# Fitting an antibody Fv to a helical site on an ArsR/SmtB regulator

A surface that places small nonpolar side chains beside long, positively charged ones poses two problems: a binder must shield the first from water while leaving the second solvated or paired. This site, on helices of a bacterial ArsR/SmtB family metalloregulatory transcription factor, was such a surface.

Target sequence: MTRASALHAALADPTREQIVRLLIEGERSVGEIADKLPVSRPAVSKHLRLLESVELVSVRSEGTRNVYSVKPESIAVLRDELDKMWERALARFALVANNKSKPTTKRQK

Starting Fv: VH: QITLKESGPTLVKPTQTLTLTCTFSGFSMVDDVVGISWIRQPPGKALEWLASITALDKKSYNPSLKSRLTVTKDTSKNQVVLTMTNMDPVDTATYYCAREEMFELDYWGQGTLVTVSS VL: DIQMTQSPSSLSTSVGDRVTITCRASQDIDEHLAWYQQKPGKAPKLLIYDADTLQSGVASRFSGSGSGTDFTFTISSLQPEDVATYFCQQYYSEPYTFGQGTKLEIK

Predicted starting complex, target first:
């Protein structure tokens, strides 16, 4: 199982997607997330444990509460996977479009 | 329909290694983001959690038994394997595998009784 | 490790009676507690999760309540098919632990 596949599977759930959207706006505790979503606090806590287990979020202690935030490196994993897919698609399109390529090879900047 | 089934030997001699296989159907560990847990129950006694494994190969073990347990998975076969070394008669129990969804054990196999004796 | 202590260990009562079983955790487990039913010779069946949420397909006569360390499981009106052993389980932290069980019988 790839890292990107695990991250995509975790985000397929609508509640986990909403949690991550809230955390992109800023770090939050379980209670702060539960206050904004139509799910119970225990359900939010379990979703956060799952998101932490795939390393999409991290947790730190702040006094008597735990505060969650999105891990930027995990977002980069997803972005890099999409970039790879995009580059493969462009290469195939360029081959089809340039089947009779011009003699000019270009020097890239 | 979600099903789980435990398979392996029903009689094991003391000191031998027990290997149990959980074969499941009706769900995907990856697509459904669920794990598999192993639980045992000695005759007439309480359930004891042994080990869990997630779709991402994160493994957890009961600390009292950690040196004796190994859990692995083969997602292409829908199987999870538990290995328990140095079996003793006190390990005689019914062994279950169960699906762990959001940390709850929502579907269980029928169980397999493993007897450890000479 | 978090110990889960159930009370009573066994109970004999009549069809139609209200049944109450308690589970006490050795430390605060928030609401991360499940109740299971195990009939003789069968695997456990999940009834209630998150202390008070009924699992899909489970009869409404079953209910749960509590948070922190003290939890209660209730059958509002006992039916003959409810003869079983009932277990609580915490999933707040590893190792996940079960209560010793409550054997429910009909007099």
């Amino acid at each position: 199982m790839t890292r990107a596949s695990a991250l995509h599977a975790a985000l397929a759930d609508p509640t986990r997607e909403q949690i991550v959207r809230l955390l992109i706006e800023g770090e939050r505790s379980v209670g702060e997330i539960a206050d904004k979503l139509p799910v119970s606090r225990p359900a939010v806590s379990k979703h956060l444990r799952l998101l932490e287990s795939v390393e999409l979020v991290s947790v730190r202690s702040e006094g008597t509460r735990n505060v969650y935030s999105v891990k930027p490196e995990s977002i980069a994993v997803l972005r890099d996977e999409l970039d790879k897919m995009w580059e493969r698609a462009l290469a195939r399109f360029a081959l089809v479009a340039n089947n009779k390529s011009k003699p000019t090879t270009k020097r890239q900047k | 329909q979600i099903t789980l089934k435990e398979s392996g030997p029903t009689l094991v001699k003391p000191t031998q290694t027990l290997t149990l296989t959980c074969t499941f159907s009706g769900f995907s560990m990856v697509d459904d983001v669920v794990g598999i847990s192993w639980i045992r129950q000695p005759p007439g006694k309480a359930l004891e959690w042994l080990a869990s494994i997630t779709a991402l190969d994160k493994k957890s073990y009961n600390p009292s038994l950690k040196s004796r347990l190994t859990v692995t998975k083969d997602t292409s076969k829908n199987q999870v394997v538990l290995t328990m070394t140095n079996m003793d008669p006190v390990d005689t129990a019914t062994y279950y595998c169960a699906r762990e969804e959001m940390f709850e054990l929502d579907y269980w196999g029928q169980g397999t009784l493993v007897t450890v004796s000479s | 490790d978090i110990q889960m202590t159930q009370s009573p260990s066994s109970l004999s009562t009549s069809v139609g009676d209200r049944v109450t079983i308690t589970c006490r955790a050795s430390q605060d487990i928030d609401e991360h507690l499940a109740w299971y039913q195990q009939k003789p010779g069968k695997a456990p069946k999940l009834l209630i999760y998150d202390a008070d949420t009924l699992q899909s397909g489970v009869a409404s006569r079953f209910s749960g309540s509590g948070s922190g360390t003290d939890f209660t499981f209730t059958i509002s009106s006992l039916q003959p098919e409810d003869v079983a052993t009932y277990f609580c389980q915490q999933y707040y932290s590893e190792p996940y632990t079960f209560g010793q069980g409550t054997k429910l019988e009909i007099k």

All structures and outcomes below were computed, and none was confirmed by experiment. Binder residues carry H: (heavy chain) or L: (light chain), target residues have no prefix, and numbering is sequential along each chain.

In the starting model, H:V30, H:V33 and H:L56 covered a nonpolar patch comprising M1, A6, A9, L50 and V54. H:M102 and H:F103 lay against K46, which formed salt bridges with H:E104 and L:D50. Each mutant was made from and compared with the current lead, initially this design.

## 1. H:E104D, L:D50K and L:Y91D

These edits greatly reduced predicted binding. H:E104 and L:D50 had paired with K46, and L:Y91 had made a backbone hydrogen bond to R49. The mutant could not be placed reliably. A lysine at L:50 plausibly repelled K46, although that edit was not isolated.

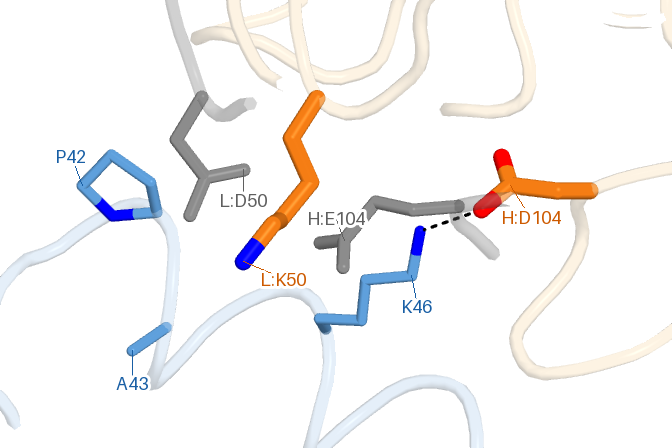
L:D50K and H:E104D near P42, A43 and K46, with old side chains gray, new ones orange and target residues blue. The close-ups each come from a single predicted structure, whose polar contacts are dashed; the text follows the consensus of the predictions, so the two can differ.

## 2. L:H32T

L:H32T left predicted binding essentially unchanged. The histidine had rested on P42, whereas the smaller threonine found no lasting partner. L:D50 also left P42, suggesting that both contacts were dispensable.

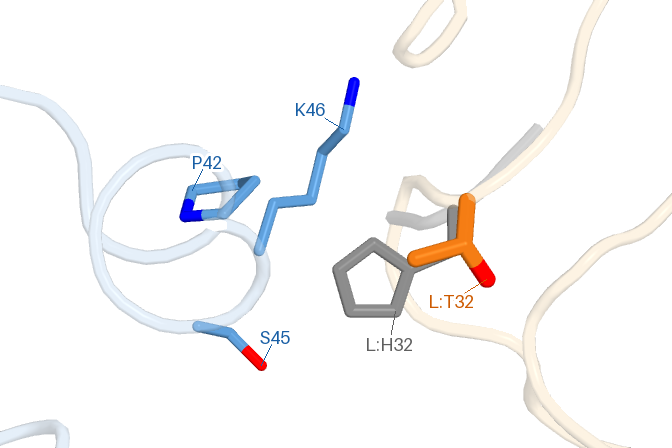
L:H32T near P42, S45 and K46.

## 3. L:H32D

With L:H32D, the modelled interaction was about as strong as before. Aspartate exchanged the P42 contact for a salt bridge with R49, whose benefit may have been offset by the cost of desolvating both charges. The starting design remained the current lead.

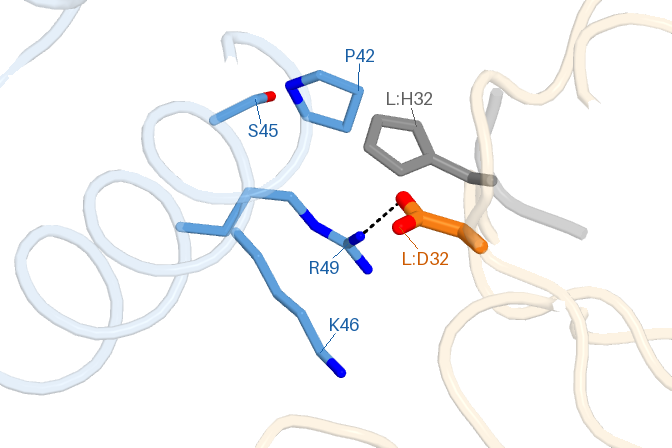
L:H32D with P42, S45, K46 and R49.

## 4. H:E104Q and L:Y96W

This pair made no appreciable difference to predicted binding and was not kept. Glutamine replaced the K46 salt bridge with a hydrogen bond, suggesting that H:104 needed no charge. Either aromatic ring at L:96 only grazed R49.

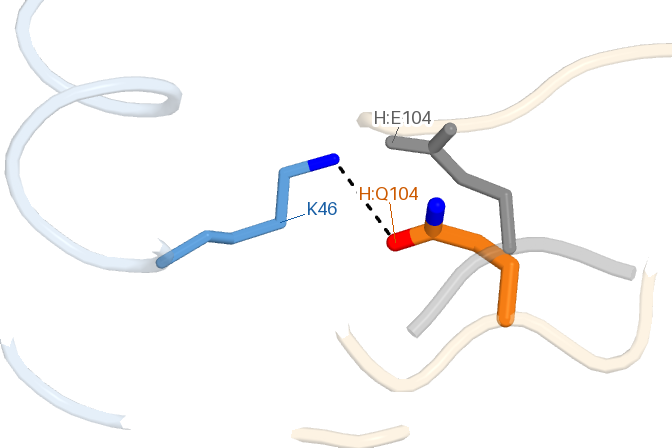
H:E104Q beside K46.

## 5. L:D50E

L:D50E made the modelled interaction much weaker. The aspartate had touched P42 and paired with K46, but the mutant yielded no dependable complex. Because glutamate keeps the charge and adds only a methylene group, this position appeared to demand a precise reach.

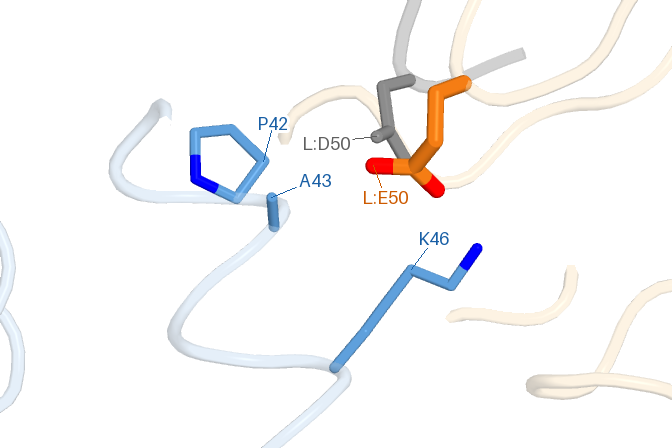
L:D50E near P42, A43 and K46.

## 6. H:L56M, H:M102Y and L:Y91W

This mutant was expected to be a far weaker binder. H:L56 had covered M1, A6 and V54, H:M102 had lain along K46 and H47, and L:Y91 had bonded to R49. No convincing arrangement emerged afterwards. The bulkier rings may have crowded the helix, but no single edit could be blamed.

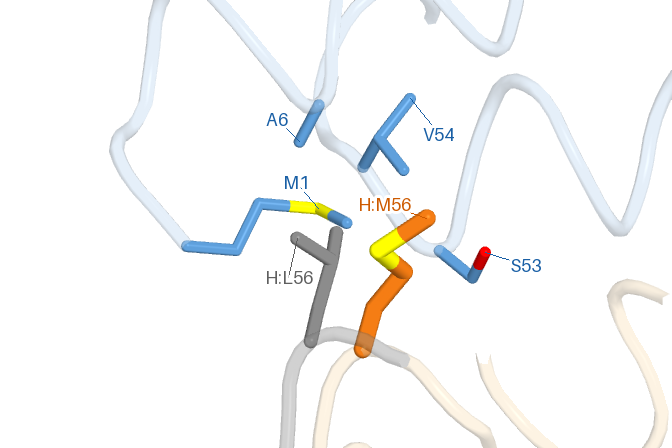
H:L56M with M1, A6, S53 and V54.

## 7. H:D31L, H:V33L and L:H32D

Together these edits improved predicted binding, and the mutant became the current lead. H:V33 had reached A9 and L50, while the longer leucine also met A6, A10 and V54. H:L31 brushed S5 and A9, where aspartate had made no consistent contact, and L:D32 again traded P42 for R49. Since L:H32D alone had been neutral, fuller coverage of the nonpolar patch was the likeliest explanation, though the heavy-chain edits were not separated.

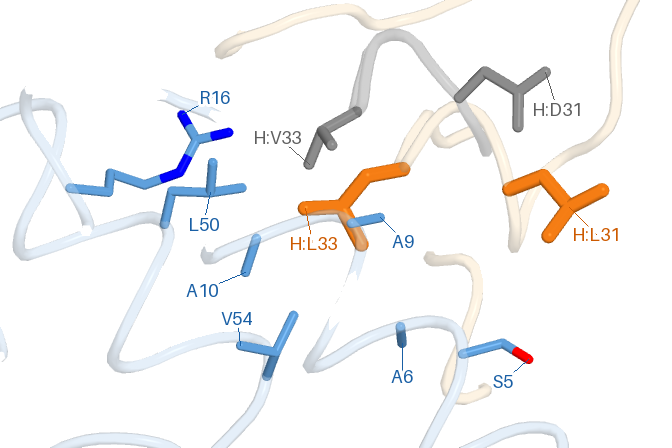
H:V33L and H:D31L among S5, A6, A9, A10, R16, L50 and V54.

## 8. H:L31I, H:M102E and H:F103E

Predicted binding was sharply reduced by this combination, and the binder's placement became uncertain. H:L31 had been peripheral, but H:M102 had pressed against K46 and L50, and H:F103 against K46 and R49. Lysine and arginine carry their charges on hydrocarbon stems, so the glutamates probably sacrificed nonpolar packing despite their complementary charge.

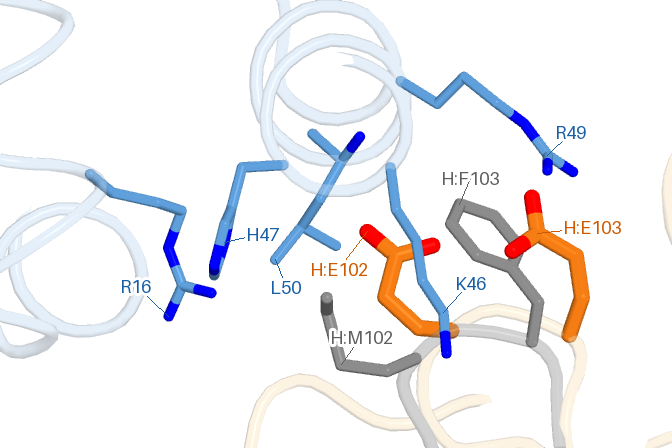
H:M102E and H:F103E laid onto the earlier design's pose, with R16, K46, H47, R49 and L50.

## 9. H:F103V, H:E104R and L:Y92Q

The modelled interaction became much weaker with these edits, and no new contacts could be trusted. Valine removed the ring that had covered K46 and R49, while arginine put a positive charge where glutamate had paired with K46. Either could have contributed. L:Y92 had only skimmed R49.

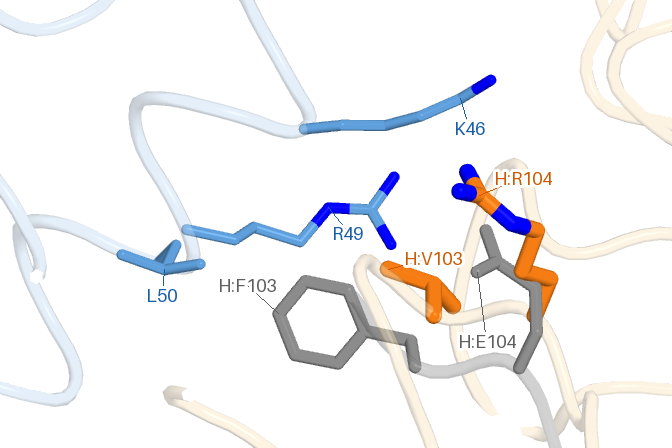
H:F103V and H:E104R near K46, R49 and L50.

## 10. H:V30F, H:L56W and H:E104M

These edits reduced predicted binding. H:F30 touched M1 in place of T2, S5 and A6, and H:M104 lost the K46 salt bridge. H:W56 kept A6 and V54 and added packing and a hydrogen bond to the S53 backbone, yet H:L33 lost A6 and V54. The large rings may have displaced existing packing.

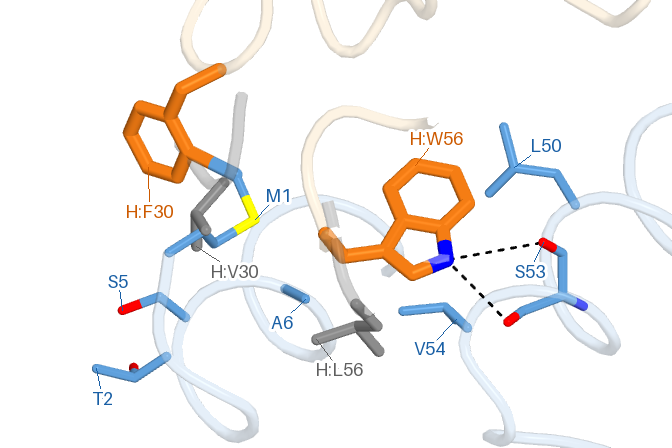
H:L56W and H:V30F with M1, T2, S5, A6, L50, S53 and V54.

## 11. H:V30I, H:E104D and L:E94T

Predicted binding was about the same for this mutant, which was not carried forward. Isoleucine preserved the contacts with T2, S5 and A6, and neither residue at L:94 engaged the target. The shorter H:D104 no longer held K46, again suggesting that this salt bridge was expendable.

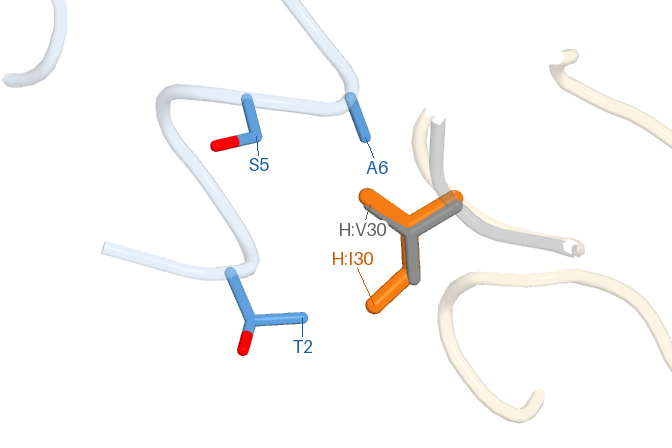
H:V30I beside T2, S5 and A6.

## 12. L:Y91N and L:Y92R

This pair strengthened the modelled interaction and was adopted into the current lead. L:N91 retained the backbone hydrogen bond to R49. L:R92 hydrogen-bonded to S45, whereas tyrosine had merely grazed R49. H:M102 also gained H47, and H:F103 gained L50. The new polar bond and closer neighbouring packing may both have helped, but neither edit was tested alone.

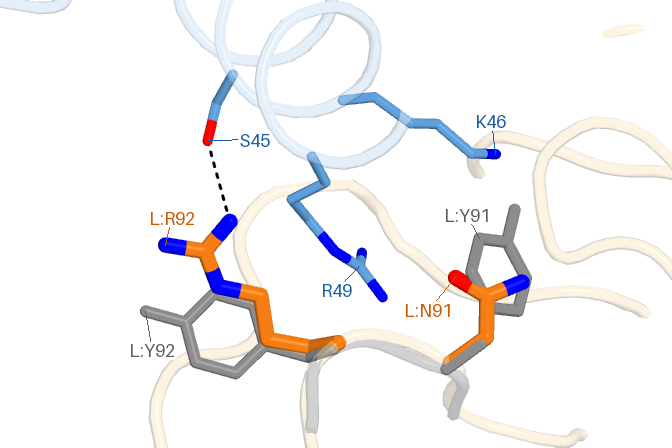
L:Y91N and L:Y92R with S45, K46 and R49.

## 13. H:F103G and L:R92I

A much weaker binder was expected from these edits, and the complex was poorly defined. Glycine removed the ring lying across K46, R49 and L50 and probably loosened the loop. The isoleucine side chain could not replace arginine's hydrogen bond to S45.

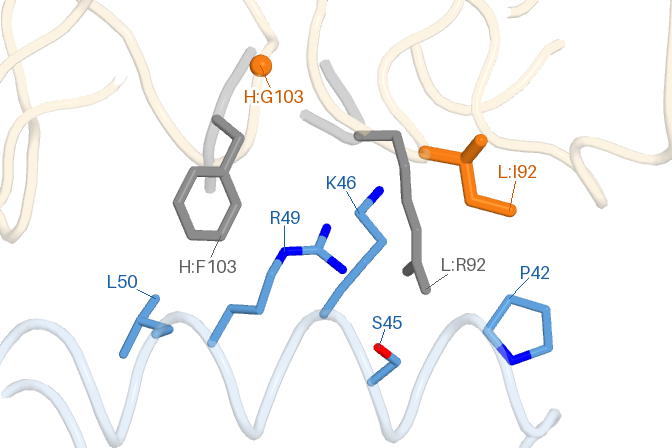
H:F103G and L:R92I near P42, S45, K46, R49 and L50.

## 14. H:G35A

H:G35A improved predicted binding and was carried forward. Neither residue made sustained contact with the target, so the contacts did not explain the gain. Alanine restricts the backbone more than glycine and may have steadied the loop bearing H:L33.

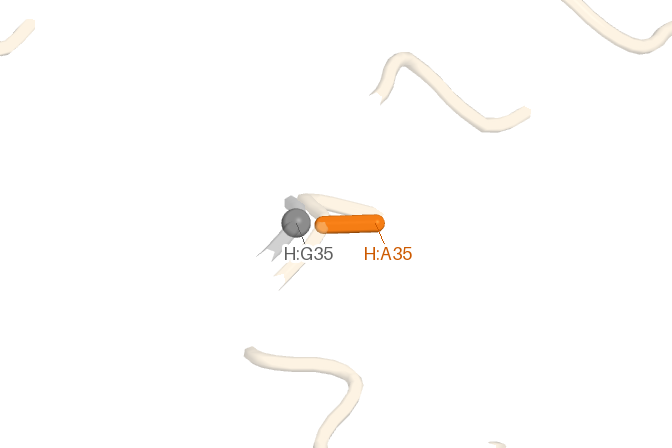
H:G35A, with no target residue close enough to be drawn.

## 15. H:L33M and H:F103W

With these edits, predicted binding fell steeply. Methionine kept A9, A10 and L50 but lost A6 and V54, and H:V30 lost T2 and S5 while gaining M1. Tryptophan met the same residues as phenylalanine, and L:D32 gained a salt bridge with K46. Losing leucine's branched shape, adding a larger ring, or both may have spoiled the fit.

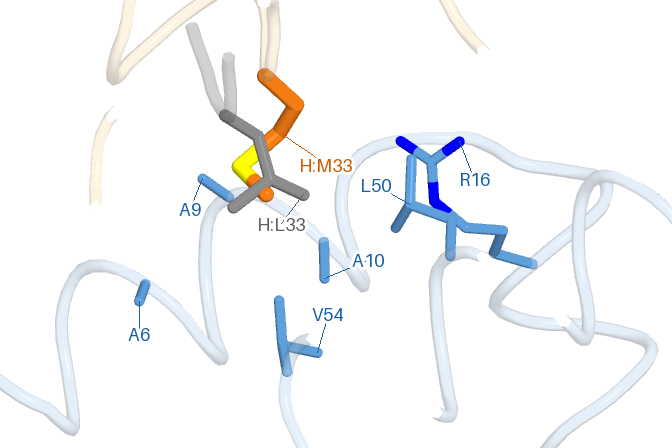
H:L33M among A6, A9, A10, R16, L50 and V54.

## 16. H:L31D, H:L33V and L:N91Y

Restoring these starting residues made the modelled interaction far weaker. Valine gave up A6, A10 and V54, whereas H:31 still brushed A9 and L:91 kept its backbone bond to R49. The contacts pointed to H:33, although the other reversions could have contributed.

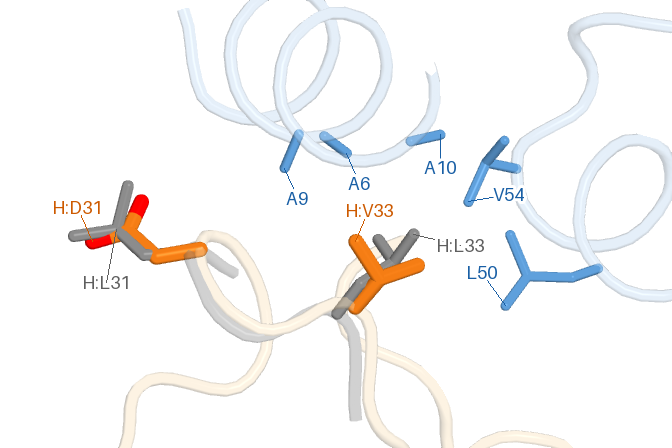
H:L33V and H:L31D with A6, A9, A10, L50 and V54.

## 17. H:L56S and H:M102E

This pair greatly reduced predicted binding and left no credible binding geometry. H:L56 had covered T2, R3, A6 and V54, and H:M102 had lain against K46, H47 and L50. Polar replacements probably weakened nonpolar packing in one or both regions.

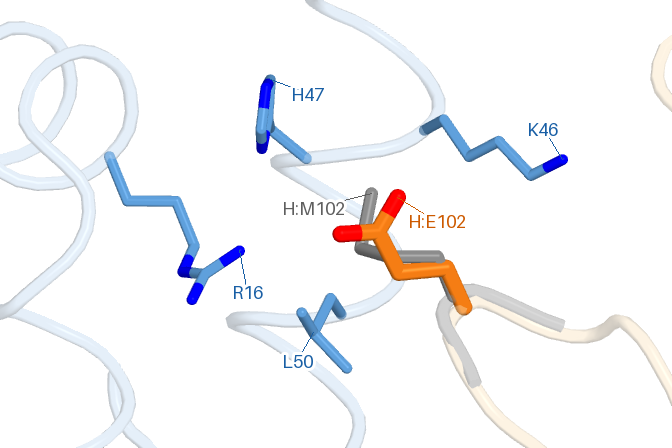
H:M102E near R16, K46, H47 and L50.

## What the predictions favored

The best design was mutant 14, which was expected to be a much stronger binder than the start, although its interface was modelled with only moderate confidence. It carried H:D31L, H:V33L, H:G35A, L:H32D, L:Y91N and L:Y92R.

Final Fv: VH: QITLKESGPTLVKPTQTLTLTCTFSGFSMVLDLVAISWIRQPPGKALEWLASITALDKKSYNPSLKSRLTVTKDTSKNQVVLTMTNMDPVDTATYYCAREEMFELDYWGQGTLVTVSS VL: DIQMTQSPSSLSTSVGDRVTITCRASQDIDEDLAWYQQKPGKAPKLLIYDADTLQSGVASRFSGSGSGTDFTFTISSLQPEDVATYFCQQNRSEPYTFGQGTKLEIK

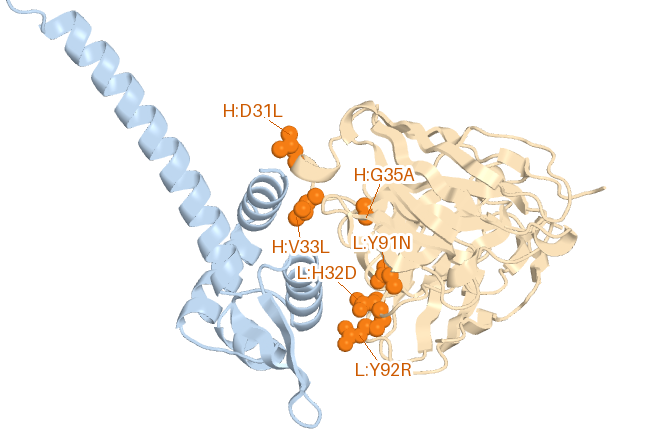
The whole final complex, with the target pale blue, the binder pale orange and side chains that differ from the start as orange spheres.

The predictions favored medium-sized, branched aliphatic side chains on the nonpolar patch: leucine at H:33 across A6, A9, A10, L50 and V54, leucine at H:56, and valine or isoleucine at H:30. Alanine was preferred to glycine at H:35, away from direct contact.

Around K46 and R49, they favored methionine at H:102 and phenylalanine at H:103, bordered by polar partners. Aspartate at L:50 was the clearest requirement, and L:N91 with L:R92 helped as a pair. L:32 and H:104 were more tolerant.

The predictions argued against lengthening the acid at L:50. On the less certain evidence of combined edits, they also disfavored positive charges facing K46, larger rings at the packing positions, and small or acidic replacements for the nonpolar side chains, even beside basic target residues.